# Side-chain substitutions in a minibinder against a LuxR family regulator

The binder covers a largely helical surface of a LuxR family transcriptional regulator from Rhodospirillales, where small nonpolar side chains lie among many basic ones. The starting design is a helical minibinder of 91 residues.

Target sequence: MHQNAAVAASPSGPVAPPPPPRLTPRERQCLSLLGQGLLNKAIAHELGIARVTVDVHIASARRRLGARTREQALVKALRLDLIEVP

Starting binder sequence: MEEEDAVEFLREILEEIDFDDRIEDAEEKGEDELVKLLAEVKEAPETRSSSILALLYRFLKEQLDPNKPDAREPLEAIERAFEAYERELEQ

In silico complex, binder last:
């Protein structure tokens, strides 16, 4: 059992499904701008924050959504109604 | 965050960094040591070397004001990842 933190709370039978992923307001802002076609440098400029801060927010969003790529994170966030792309 | 999760998160942050853009910026500013560090990490992104962590620390310390609220969470995440990585190296 080397995936100790990933062992869900279902050792013996059905349990309530895990809550859906949640994104912070900054993570949502970053993904929404990504969906508008902005790369991380442009996202940082738009939000008035450091580029590395955007890098961390998108990486965190990918992890929260279980996404292997930033594009997969965008798709998952849209499917789950966590963000809107105007 | 667990140690394995912290190291994996650090790798995911590195994947989001646009190294070519950052190298070009550092070259324009004459930051020769930063150019070398970026190139080292770009060429060996799979390594868990101290160079990767030093680069991330340098980025966060130089580009974030630690007194601003939006800088604190990313800095704390990197510090936890750095501590977890150091513990792995001692084994």

All structures and binding outcomes here come from computation, and none is measured. Each round applies substitutions to the reference, the best binder so far, and is compared with it.

## Round 1: Arg58Lys/Pro74Ala

Introduced into this binder, Arg58Lys/Pro74Ala is a predicted setback for binding. Binder position 58, in helix 4, has no persistent target contact with either side chain. In helix 5, Ala74 rests against target Val56 as the proline does. The contacts do not explain the loss, and neither substitution can be blamed alone.

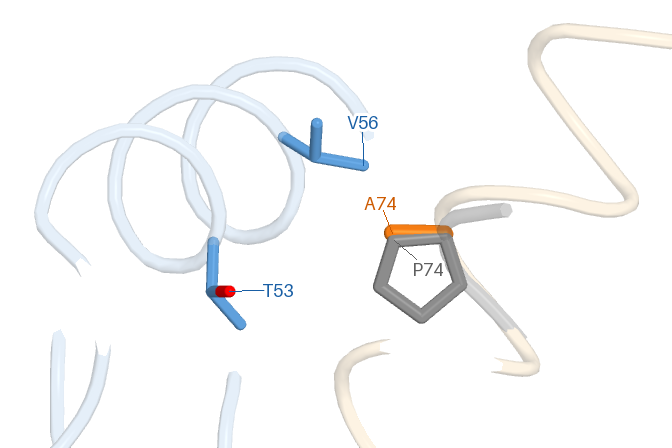
Pro74Ala beside target Thr53 and Val56, with the old side chain gray, the new one orange and target residues blue. Each close-up shows one of several predicted models, with close polar atoms joined by dashes; the description keeps to bonds found in a majority of the models.

## Round 2: Glu2Ala/Arg22Lys

With Glu2Ala/Arg22Lys, the binder is expected to bind less tightly. Glu2, near the binder's N-terminus, has no lasting contact, whereas Arg22 in helix 2 forms a salt bridge with target Asp55 while lying close to the like-charged Arg51. The variant cannot be placed reliably, so a weakened bridge is only a possible cause.

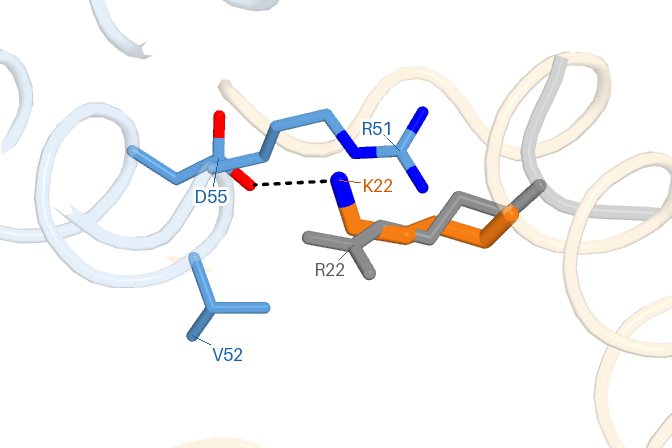
Arg22Lys with target Arg51, Val52 and Asp55.

## Round 3: Glu16Arg

Glu16Arg is predicted to be highly unfavorable for binding. From binder helix 1, Glu16 forms salt bridges with target Arg62 and Arg70, hydrogen-bonds to Asn40, and lies against Asp55, Ile58 and Ala59. No dependable complex emerges with arginine, probably because a longer, positive side chain cannot serve a site arranged around a carboxylate.

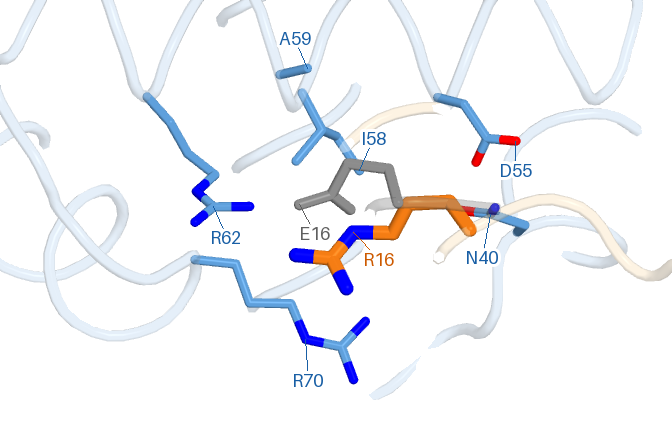
Glu16Arg among target Asn40, Asp55, Ile58, Ala59, Arg62 and Arg70.

## Round 4: Glu12Gln/Arg22Asp

Computationally, the binder carrying Glu12Gln/Arg22Asp binds comparably to the reference. In helix 1, position 12 trades its salt bridge with target Arg63 for packing against Ala59 and Arg62. Position 22 swaps partners: the aspartate pairs with target Arg51 but sits near the like-charged Asp55. Gains and losses may cancel, and the reference is retained.

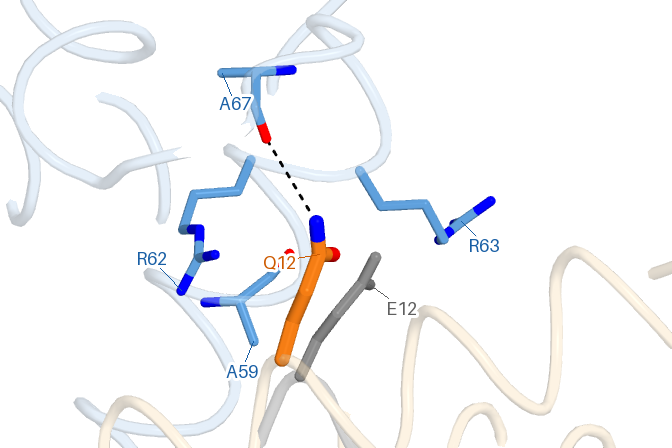
Glu12Gln with target Ala59, Arg62, Arg63 and Ala67.

## Round 5: Ile13Arg

Introduced into this binder, Ile13Arg is a large predicted setback. Ile13, in helix 1, makes a hydrophobic contact with target Val56, and the arginine variant has no trustworthy placement. Pressing a long, charged side chain onto this nonpolar spot is likely to be costly.

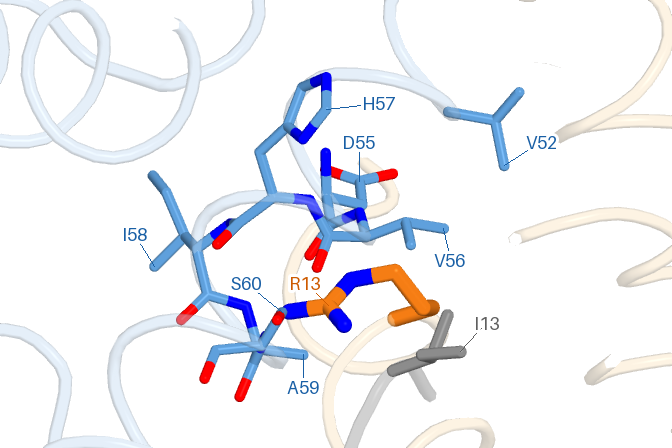
Ile13Arg laid onto the earlier design's pose, with target Val52 and Asp55 through Ser60.

## Round 6: Asp25Gly

With Asp25Gly, the binder is expected to bind about as tightly. Helix 2 loses the salt bridge from Asp25 to target Arg51, while binder Asp70 gains contact with target Ile49. The bridge appears dispensable, perhaps because binder Asp21 also pairs with Arg51 in the reference. The glycine is not adopted.

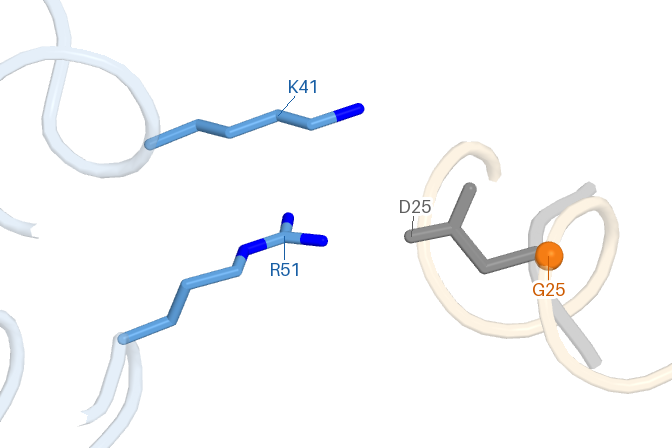
Asp25Gly near target Lys41 and Arg51.

## Round 7: Ile17Lys

Ile17Lys is predicted to be strongly unfavorable for binding. Ile17, in the loop after binder helix 1, sits against target Asp55. Although lysine might seem a natural partner for that acid, the variant's binding mode is unresolved. The branched, nonpolar isoleucine may be needed for its fit or to support the loop.

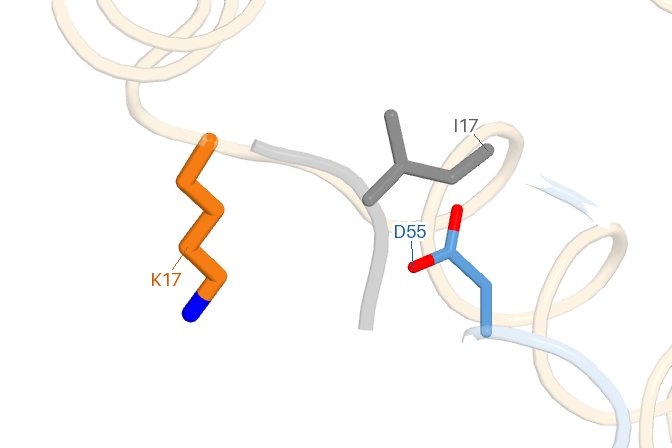
Ile17Lys laid onto the earlier design's pose, next to target Asp55.

## Round 8: Glu15Phe/Ile17Asn

Computationally, the binder carrying Glu15Phe/Ile17Asn binds far less well than the reference. Phenylalanine cannot reproduce the salt bridge from Glu15, in helix 1, to target Arg62, and asparagine makes the residue against target Asp55 polar. No reliable complex is obtained. The result agrees with a nonpolar preference at binder position 17, but either substitution could be responsible.

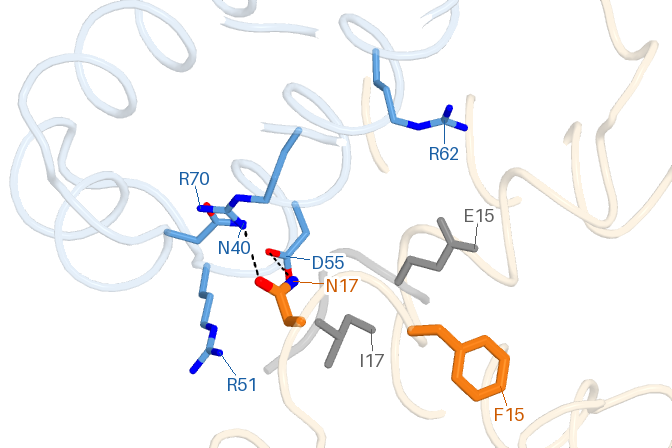
Glu15Phe/Ile17Asn with target Asn40, Arg51, Asp55, Arg62 and Arg70.

## Round 9: Ala71Asp/Ala77Leu

Introduced into this binder, Ala71Asp/Ala77Leu is a predicted improvement for binding. Neither alanine, both in helix 5, engages the target consistently. Asp71 now hydrogen-bonds to target Thr53, and Leu77 grazes Val56 and Ser60. The longer side chains plausibly extend the interface, although their contributions cannot be separated. This variant becomes the reference.

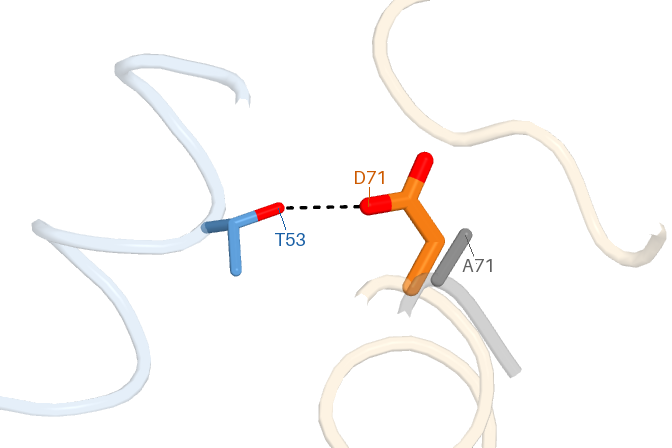
Ala71Asp beside target Thr53.

## Round 10: Asp25Pro/Asp70Asn

With Asp25Pro/Asp70Asn, the binder is expected to bind less tightly. Pro25 gives up the bridge to target Arg51 and may strain helix 2. In helix 5, Asn70 still touches target Ile49, but the salt bridge to Arg26 becomes a hydrogen bond. Since glycine is tolerated at binder position 25, the proline backbone or the lost charge at 70 is a likelier cause than the missing Arg51 bridge.

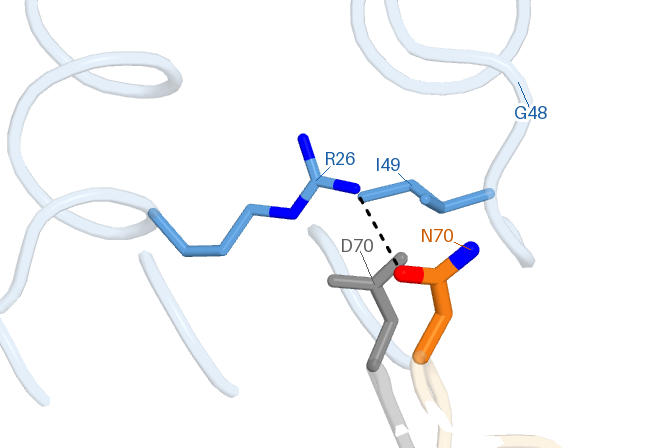
Asp70Asn with target Arg26, Gly48 and Ile49.

## Round 11: Asp70Pro

Asp70Pro is predicted to be unfavorable for binding. The binder's aspartate pairs with target Arg26 and contacts Ile49, whereas proline only brushes Arg26 and Thr53. Together with the preceding round, this suggests that negative charge matters here, though proline may also disturb the helix.

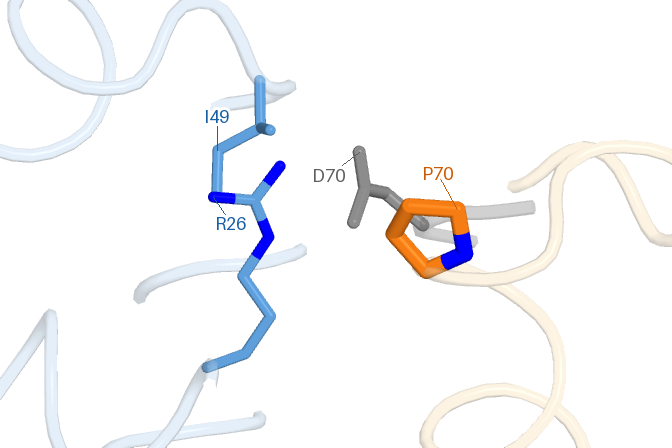
Asp70Pro near target Arg26 and Ile49.

## Round 12: Gln63Tyr

Computationally, the binder carrying Gln63Tyr binds unfavorably compared with the reference. Gln63, in binder helix 4, rests on target Val52. Tyrosine keeps that contact and reaches Ala50, but the adjacent binder Leu64 loses touch with target Thr53. The bulky ring may displace its surroundings enough to outweigh the added packing.

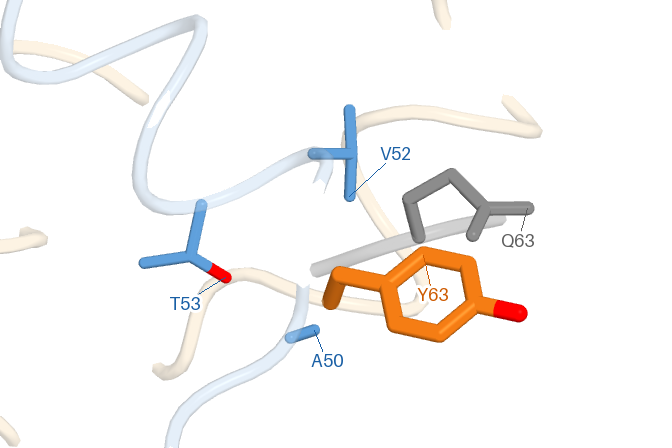
Gln63Tyr with target Ala50, Val52 and Thr53, the old binder laid onto the new pose.

## Round 13: Asp5Glu

Introduced into this binder, Asp5Glu is a neutral change for predicted binding. Asp5, early in helix 1, pairs with target Arg63 in the reference, while the longer glutamate finds no stable partner. Binder Ile13 gains contact with target Ala59. The bridge seems to contribute little, and the reference stands.

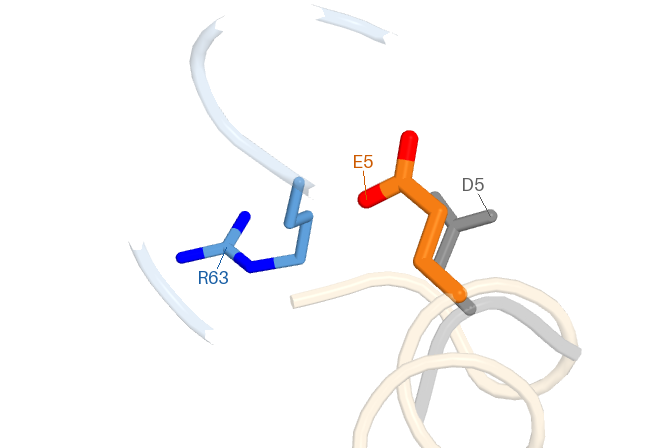
Asp5Glu near target Arg63.

## Round 14: Glu16Trp

With Glu16Trp, the binder is expected to bind much less tightly. Tryptophan cannot replace the glutamate's salt bridges to target Arg62 and Arg70, and may crowd Asn40, Asp55 and Ile58. As with arginine, the complex is poorly defined. Both substitutions add bulk and remove the acid, so size and charge may each matter.

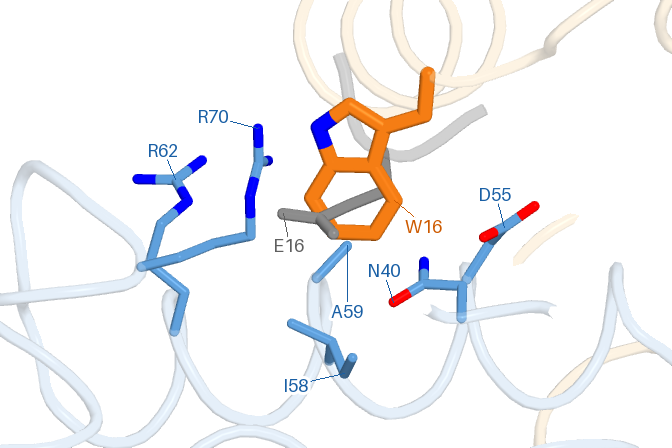
Glu16Trp among target Asn40, Asp55, Ile58, Ala59, Arg62 and Arg70.

## Round 15: Asp5Glu/Pro74Ala

Asp5Glu/Pro74Ala is predicted to be neutral for binding. Glu5 again forgoes target Arg63, and Ala74 keeps the proline's contacts with target Thr53 and Val56 but loses His57. Binder Glu73 and Leu77 gain packing against target His57 and Val56, respectively, which may compensate. Alanine at 74 is thus tolerated in this background, but neither substitution is kept.

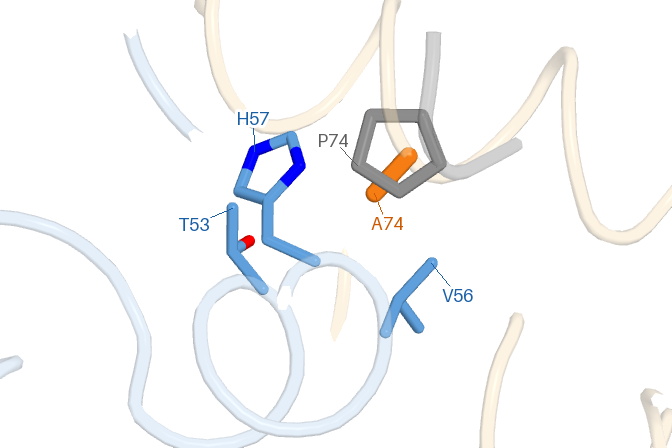
Pro74Ala with target Thr53, Val56 and His57.

## Round 16: Glu12Asn

Computationally, the binder carrying Glu12Asn binds favorably compared with the reference. Glu12 lies against target Arg62 and Arg63 and forms a salt bridge with the latter. Asn12 instead hydrogen-bonds to Arg62 and the backbone of Ala59, packing against both. Binder Asp5 also loses its Arg63 bridge, while Phe9 gains contact with target Val56, and Ile13 and Glu16 with Ala59. The short amide may let helix 1 settle closer, with hydrogen bonds that glutamine does not show in round 4. This variant becomes the reference.

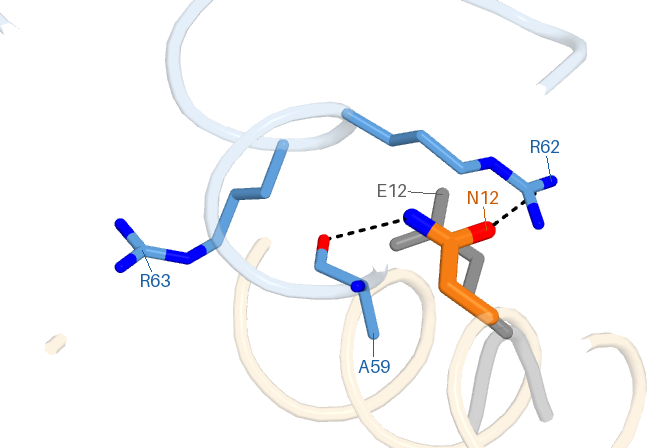
Glu12Asn with target Ala59, Arg62 and Arg63.

## Round 17: Arg22Lys

Introduced alone into this binder, Arg22Lys is a predicted setback for binding. Lysine loses the salt bridge to target Asp55 yet remains near the positive Arg51. It apparently keeps the repulsion without an offsetting attraction, unlike the aspartate of round 4, which finds a partner in Arg51.

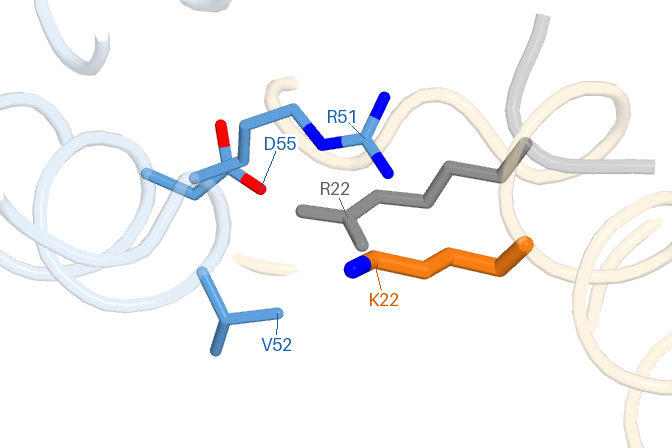
Arg22Lys with target Arg51, Val52 and Asp55.

## Round 18: Arg80Glu

With Arg80Glu, the binder is expected to bind more tightly. Neither side chain at this helix 5 position holds a contact with the target, so direct interactions do not explain the gain. A more negative binder may suit the arginine-rich surface at longer range. The substitution is retained.

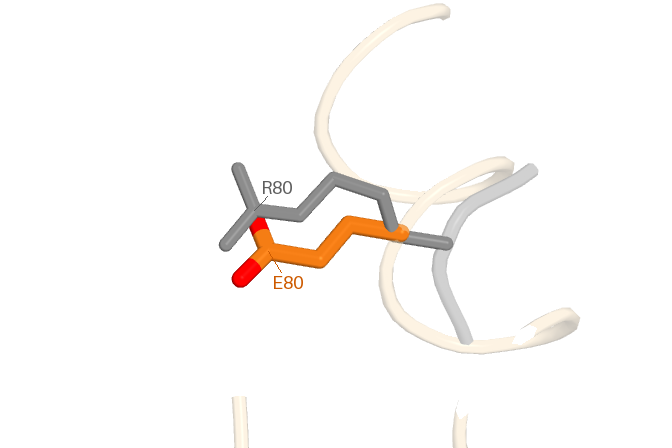
Arg80Glu, with no target residue close enough to be drawn.

## The final design

The best design overall carries Glu12Asn/Ala71Asp/Ala77Leu/Arg80Glu. It is predicted to bind far better than the starting design, and its interface is modelled with confidence.

Final binder sequence: MEEEDAVEFLRNILEEIDFDDRIEDAEEKGEDELVKLLAEVKEAPETRSSSILALLYRFLKEQLDPNKPDDREPLELIEEAFEAYERELEQ

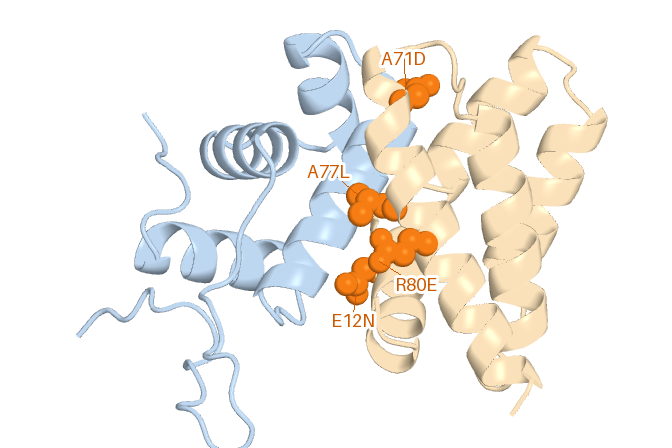
The final complex, with the target pale blue, the binder pale orange and side chains that differ from the start as orange spheres.

## What the target wants from a binder

The predictions favor a nonpolar center bordered by acidic and hydrogen-bonding side chains. Binder Phe9 and Ile13 cover target Val56 and Ala59, Pro74 and Ile78 also meet Val56, and Ile17 rests against Asp55. Around them, the favored arrangement has Glu16 between target Arg62 and Arg70, a short amide at binder position 12, Arg22 paired with target Asp55, and Asp70 paired with target Arg26. Binder Glu15 and Asp21 add salt bridges whose individual worth is untested. Asp71 and Leu77 are supported only as a pair, and Glu80 helps without an evident contact.

The predictions weigh most heavily against arginine or tryptophan at binder position 16, arginine at 13 and lysine at 17. Lysine at 22, tyrosine at 63 and proline at 70 are also best avoided. The salt bridges from binder positions 5, 12 and 25 appear expendable, so a charge pair on this surface is not valuable merely because it can form.